# Minibinder substitutions at a helical site on sigma-70

An arginine, offering both a positive charge and a long aliphatic stem, stood beside a patch of leucines on the target, RNA polymerase subunit sigma-70 from Oxalobacteraceae (possibly a single domain of it). All structures and statements about binding here came from computation, not experiment.

Target sequence: MAGSQHIECKREFKRLMAEHGGMLVRFAASFERNRHAREDLVQDIMLAVWQALPAFRGESSLKTYMVGVAHRRCASHVMRAVAQPQHEELDEEWADDQPGPEALARLNQQQQRLLAALRQLPVGQRQLVLLALEGMSYEEIAQLLGISVNNVGVRLNRAKAALKERLEER

Starting binder, 70 residues: MTASERVQAQADSEGVGPAEGRVLRELAAAVREQEELFETVPDTPAEWRRIFEVDSRIFRLKLALFVNFQ

Here is the predicted structure of the unmutated complex.
Amino acid sequence: MAGSQHIECKREFKRLMAEHGGMLVRFAASFERNRHAREDLVQDIMLAVWQALPAFRGESSLKTYMVGVAHRRCASHVMRAVAQPQHEELDEEWADDQPGPEALARLNQQQQRLLAALRQLPVGQRQLVLLALEGMSYEEIAQLLGISVNNVGVRLNRAKAALKERLEER
Amino acid sequence: MTASERVQAQADSEGVGPAEGRVLRELAAAVREQEELFETVPDTPAEWRRIFEVDSRIFRLKLALFVNFQ
């Protein structure tokens, strides 16, 4: 039993990474600007998901379970990062897009401001936005966070308003 | 149904305005590209760089939808 279950978990994990790896990269990108540190965070999240798979009991979708693990790892990462100074000299996280034409450079600036605004939100609001961006329903978010569906809606509206306000600053 | 197919279906649904529909179609295309990039296990720095570039576009489109249309 254990051997057969373990083999199936390995196959399922590979399939999940092929299907959801991009989601994990997005979580890492919103909490870590440095590309090399972000790669390390993605690997840390993947390991945490792997370690958590045997405990999955089907009380939610597997995607929802993975999202719960990933965002807890990102929250822990933020707590450790607060112990370090903010680094404005770090690699520009979107430098890999290497804007060529001026139109691409301007689009990249808007996207940089949007990400910066997201990172300035309180951790709780940031987590809610990330969950919503990955397509989780208010009901799934409520179950994951242990709050009411109505509370999810109120908090997401506040987060959206805060994002809009920060995008319109100067 | 894949994630890209769900986004495409959302773009085609009634009640979605032209501006939102355009963003959703761009998102569907980017998500499809990302799904294709993950059909094999990424191994090289070039493969990871391409994955990060596509993912960056997906994130920006999702956040724009959240801010402007939700």
């Amino acid at each position: 039993m254990a051997g057969s279950q373990h083999i199936e978990c390995k196959r399922e994990f590979k399939r999940l990474m092929a299907e959801h790896g991009g989601m994990l990269v997005r979580f890492a990108a919103s909490f870590e600007r440095n590309r090399h540190a972000r790669e390390d965070l993605v690997q840390d999240i993947m390991l945490a998901v792997w370690q958590a798979l045997p405990a999955f009991r089907g009380e939610s979708s597997l995607k929802t379970y993975m999202v719960g693990v990933a965002h807890r790892r990102c929250a822990s990462h933020v707590m450790r990062a607060v112990a370090q100074p903010q680094h404005e000299e770090l690699d520009e996280e979107w430098a890999d897009d290497q804007p060529g034409p001026e139109a691409l450079a301007r689009l990249n600036q808007q996207q940089q401001r949007l990400l910066a605004a997201l990172r300035q939100l309180p951790v709780g609001q940031r987590q809610l936005v990330l969950l919503a961006l990955e397509g989780m329903s208010y009901e799934e978010i409520a179950q994951l966070l242990g709050i009411s569906v109505n509370n999810v809606g109120v908090r997401l509206n506040r987060a959206k308003a805060a994002l809009k306000e920060r995008l319109e600053e100067r | 149904m894949t994630a890209s197919e769900r986004v495409q279906a959302q773009a085609d649904s009634e009640g979605v305005g032209p501006a939102e529909g355009r963003v959703l179609r761009e998102l569907a295309a980017a998500v499809r590209e990302q799904e294709e990039l993950f059909e094999t296990v990424p191994d090289t720095p070039a493969e990871w760089r391409r994955i990060f570039e596509v993912d960056s576009r997906i994130f920006r489109l999702k956040l724009a939808l959240f801010v402007n249309f939700q």

The arginine, target R26, met binder Q34, D55, I58, F59 and K62. The binder's third helix also laid F59, L63, F66 and V67 across a nonpolar target surface that included L114, L118, L130, L133 and L163. Each design was built on the running best and compared with it, and substitutions were carried forward only where stated.

## The binder's third helix

Design 1, F59N, left predicted affinity about the same. The phenylalanine had touched target R26, L115, L118, L130 and L133, whereas the small, polar asparagine reached only R26. Binder R60 gained contact with target L115, but the contacts did not readily explain why losing so much nonpolar packing cost so little.

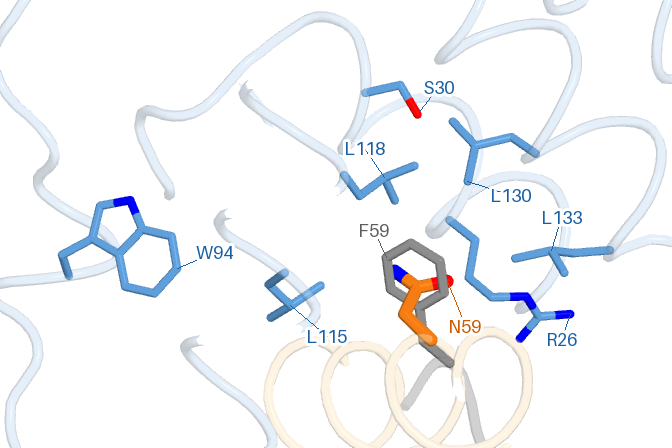
F59N near target R26, L115, L118, L130 and L133, with the old side chain in gray, the new one in orange and target residues in blue. The close-ups each come from a single predicted structure, whose polar contacts are dashed; some don't hold up in repeat predictions, and the text doesn't count them.

Design 2 paired R60Q with A64M, and predicted affinity was essentially unchanged. Glutamine lay against target Q111 as arginine had. Methionine also reached Q111, where alanine had only grazed target L114. Added contact with this polar neighbour apparently offered little.

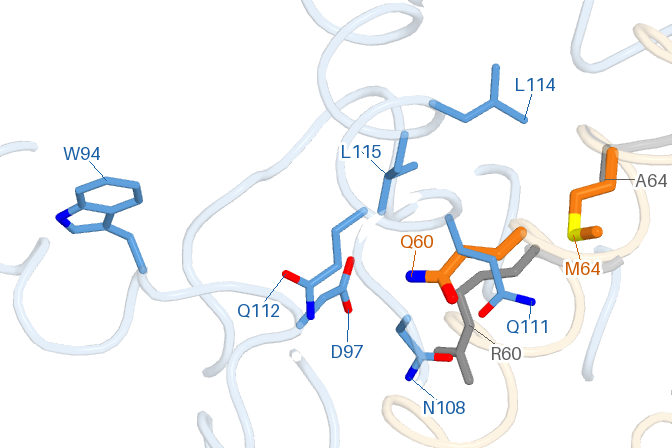
R60Q and A64M with target Q111, L114 and L115.

With F52R and F59E, design 3 decreased predicted affinity. No reliable binding arrangement emerged, so new contacts could not be assigned. F52 had rested against target V25 and E39, and F59 against R26 and the leucines. A charge is costly to bury among leucines, but either substitution could have been responsible.

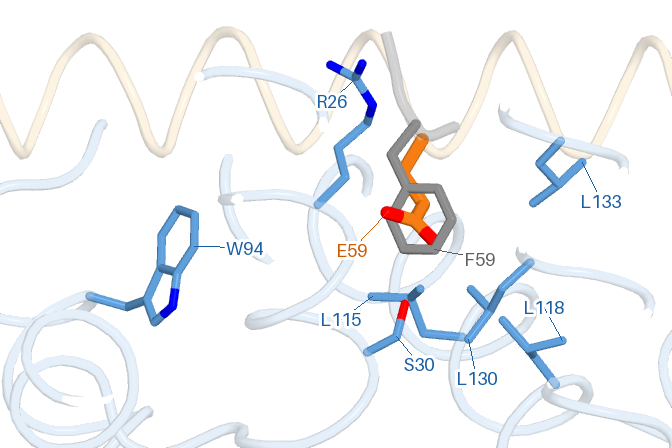
F59E with target R26, L115, L118, L130 and L133.

E53S and D55N, in design 4, had no appreciable effect on predicted affinity. Binder position 53 merely traded a glancing contact with target D96 for one with P99. N55 stayed against target V25 and R26, replacing the aspartate's salt bridge to R26 with a hydrogen bond. A neutral polar partner of similar size seemed sufficient there.

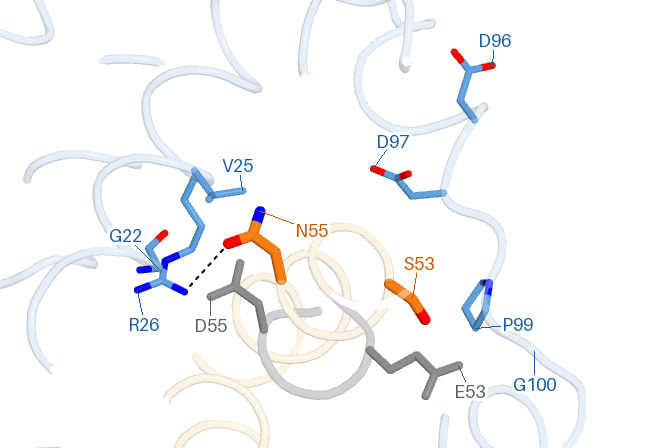
D55N and E53S with target V25, R26, D96 and P99.

Design 5, carrying F52S and S56I, also held predicted affinity level. Serine gave up the ring's contacts with target V25 and E39, and isoleucine found no stable partner where S56 had brushed target W94. Elsewhere, binder V41 met target K14, and binder R49 no longer sat near the like-charged target R35. These changes may have offset the lost packing.

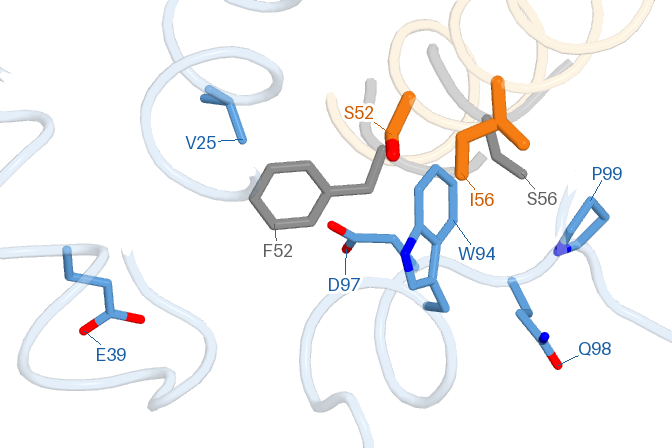
F52S and S56I with target V25, E39 and W94.

Predicted affinity decreased in design 6, which combined L63F and F66Y. L63 had contacted target L114 and L133, and F66 had lain among V129, L133, K160 and L163. The new complex could not be modelled with confidence, leaving open whether the added bulk, the tyrosine hydroxyl or their combination was the cause.

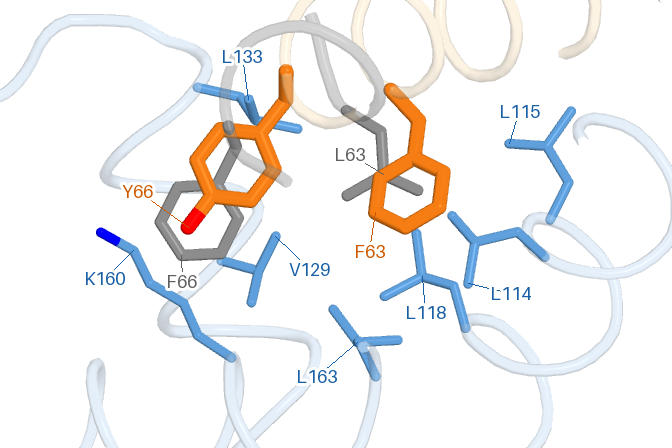
F66Y and L63F with target L114, V129, L133, K160 and L163.

Design 7, D55W with L63Q, likewise decreased predicted affinity, and its placement on the target was uncertain. Tryptophan removed the charge that had paired with target R26, while glutamine put an amide where leucine had met target L114 and L133. Both were plausible chemical mismatches, and their effects were not separated.

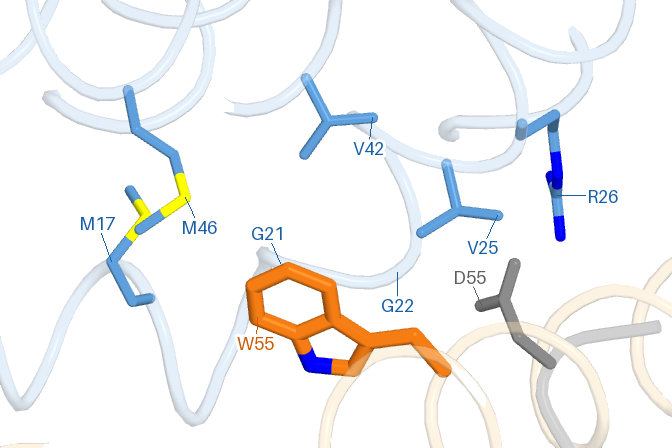
D55W with target G22, V25 and R26.

V67I alone, design 8, made no real difference to predicted affinity. Isoleucine kept valine's contacts with target L163 and K164 but not L114, and binder F66 lost touch with L163. The extra carbon seemed to rearrange the packing without improving it.

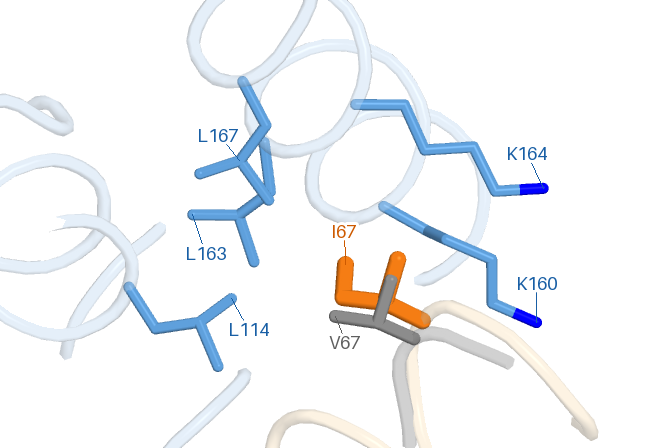
V67I with target L114, L163 and K164.

Design 9 introduced D55M and L63M, and predicted affinity decreased. Again the model gave no dependable arrangement. Methionine could neither hydrogen-bond effectively nor form a salt bridge with target R26, and it was more flexible than the leucine that had met target L114 and L133. As in design 7, both positions changed, so neither could be singled out.

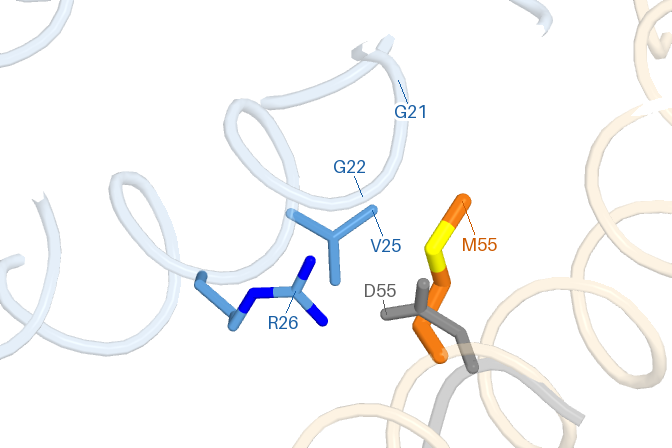
D55M with target G21, G22, V25 and R26.

S56E and R60L together increased predicted affinity in design 10. Leucine exchanged arginine's contact with target Q111 for nonpolar contacts with L107 and L115. E56 had no steady partner, whereas serine had grazed target W94. The leucine packing was the likelier explanation, although it was not tested alone. The gain came even though binder F59 lost target L115, F66 lost L163, and K62 lost its hydrogen bond to the L133 backbone. Both substitutions entered the running best.

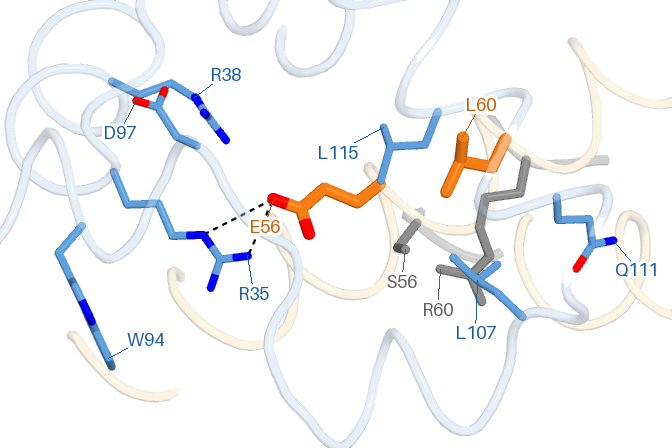
R60L and S56E with target W94, L107, Q111 and L115.

## The binder's second helix

Design 11, Q34K, produced a large increase in predicted affinity. Glutamine had touched target G22 and hydrogen-bonded to R26, whereas lysine hydrogen-bonded to the backbone of target E19, and the binder shifted on the target. Binder F38 left target G21 and V25 and gained E19. Binder W48 lost a hydrogen bond to target E39 but met A18, and binder F52 reached target G21.

Lysine's amine suits a backbone carbonyl, and its charge may have been better placed by E19 than by R26. The benefit probably reflected the whole repositioning as well as the new bond. Q34K was carried forward.

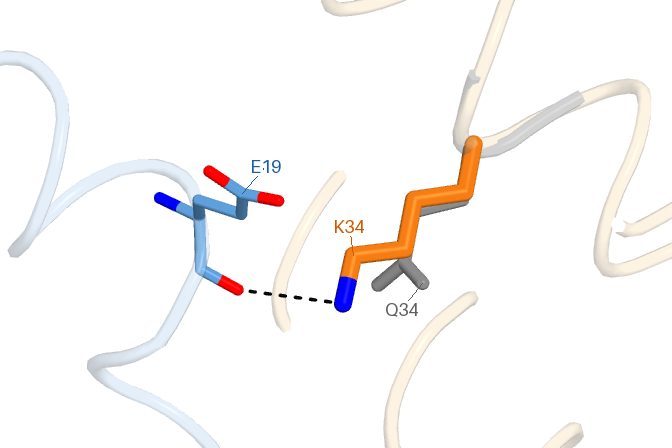
Q34K with target E19, the old binder laid onto the new pose.

## The leucine patch and its polar border

In design 12, K62L decreased predicted affinity. In the shifted complex, binder K62 had again been hydrogen-bonded to the backbone of target L133. Leucine could not donate that bond and made only marginal contact with L133, suggesting that it gave up a polar interaction for almost no packing.

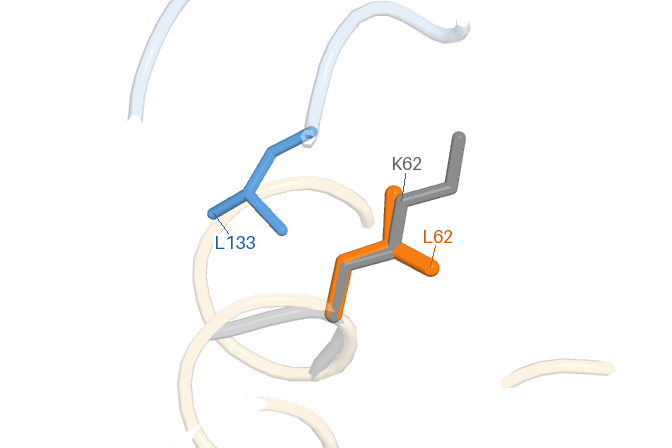
K62L with target L133.

A large decrease in predicted affinity followed E56D and F59Y in design 13. In the running best, E56 now formed a salt bridge with target R106; the shorter aspartate paired with target R26 instead. Tyrosine retained phenylalanine's contacts with target R26, L118, L130 and L133, but brought a hydroxyl into largely nonpolar surroundings. That hydroxyl or the redirected salt bridge may have been costly, though the contacts alone did not account for the size of the decrease.

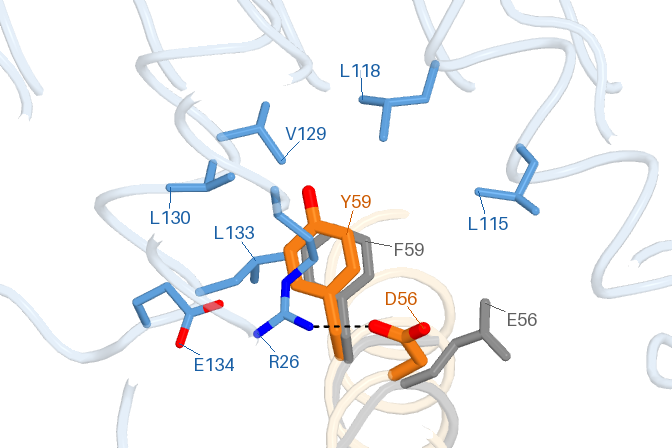
F59Y and E56D with target R26, L118, L130 and L133.

Design 14, N68L, gave about the same predicted affinity. Leucine settled against target Q110, which asparagine had only skimmed. As in design 2, more nonpolar contact with a glutamine brought no evident benefit.

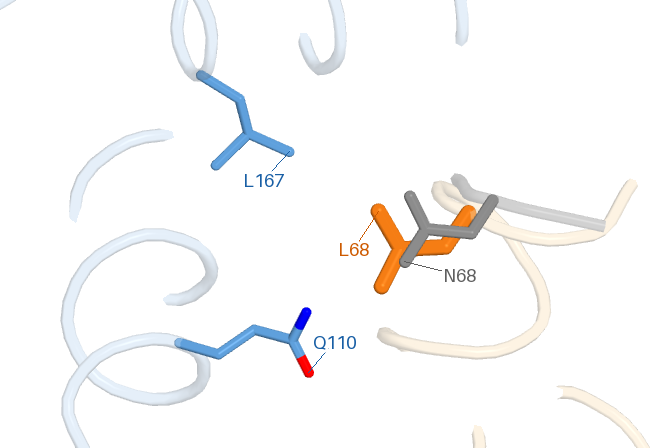
N68L with target Q110 and L167.

Combining F52R and F59L in design 15 decreased predicted affinity. Arginine made no lasting contact where the ring had covered target G21 and G22. L59 kept target R26, L130 and L133 but missed L118, and the salt bridge between binder E56 and target R106 disappeared. F52R had also been present in design 3, making it a suspect, but it was never tested alone.

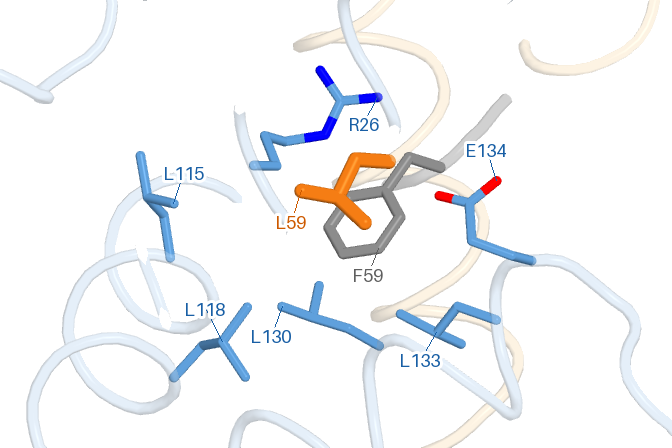
F59L with target R26, L118, L130 and L133.

Design 16, with F38M and L63F, increased predicted affinity. Methionine preserved the contacts of F38 with target A18 and E19 and extended to R15. F63 kept leucine's contacts with target L114, L118 and L133 and added L163. Either extension could have helped, and both substitutions joined the running best. L63F had accompanied a decrease in design 6, so its effect may have depended on the partner substitution or on the binder's position.

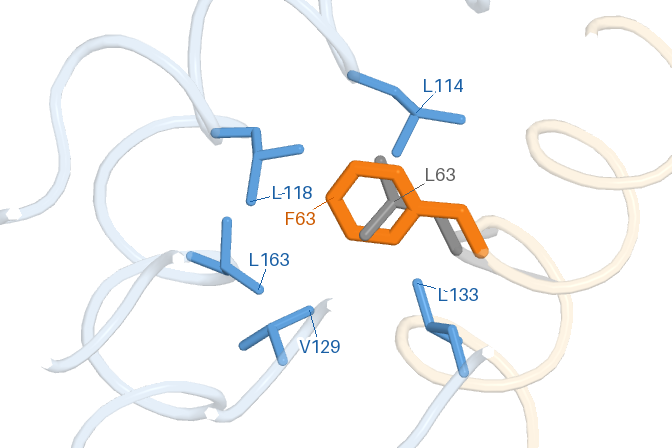
L63F with target L114, L118, L133 and L163.

F63W and A64M decreased predicted affinity in design 17. Tryptophan touched the same target leucines as phenylalanine, and methionine had no consistent partner where alanine had brushed target L114. Binder V41 gained target R15, but binder V67 exchanged target L167 for K164, and binder E56 lost its salt bridge to target R106. Since A64M had been tolerated in design 2, the larger ring may have nudged the helix, although the two designs differed in background.

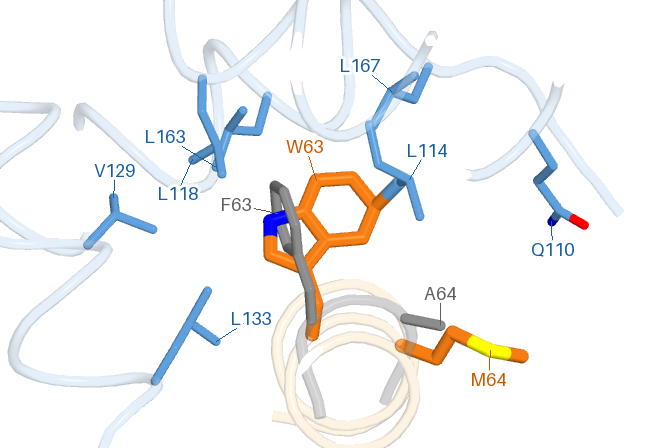
F63W and A64M with target L114, L118, L133, L163 and L167.

## The assembled interface

The overall best was design 16, which carried Q34K, F38M, S56E, R60L and L63F. Its interface was modelled with confidence, and its predicted affinity was far higher than that of the starting binder.

Final binder sequence: MTASERVQAQADSEGVGPAEGRVLRELAAAVREKEELMETVPDTPAEWRRIFEVDERIFLLKFALFVNFQ

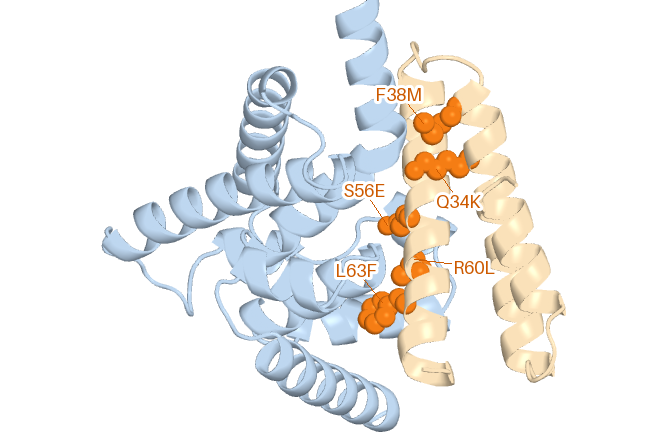
The whole final complex, with the target in pale blue, the binder in pale orange and side chains that differ from the start as orange spheres.

The predictions favored a nonpolar face on the binder's third helix. F59, F63, F66 and V67 covered the target surface formed by L114, L118, V129, L130, L133, L163 and L167, while L60 met target Q111 and L115. Phenylalanine suited positions 59 and 63, although asparagine was tolerated at 59 in the starting binder.

Along the target's first helix, the predictions most clearly favored lysine at binder position 34, bonded to the backbone of target A18 and E19. Nonpolar binder residues M38, V41, P42, W48, I51 and F52 covered the stretch from target R11 to G22. The target's arginines had acidic partners, with binder D55 at R26 and binder E53 and E56 at R106, though a design with neutral residues at 53 and 55 had been tolerated early on. Lysine was preferred to leucine at binder position 62, even though K62 was not among the final model's main contacts.

The predictions argued against K62L directly. Other warnings came only from paired substitutions: arginine at 52, large nonpolar residues at 55, aspartate at 56, glutamate, tyrosine or leucine at 59, glutamine, methionine or tryptophan at 63, and tyrosine at 66. Overall, they favored nonpolar side chains of fitting size over the target's leucines, with polar partners for its arginines and exposed backbone.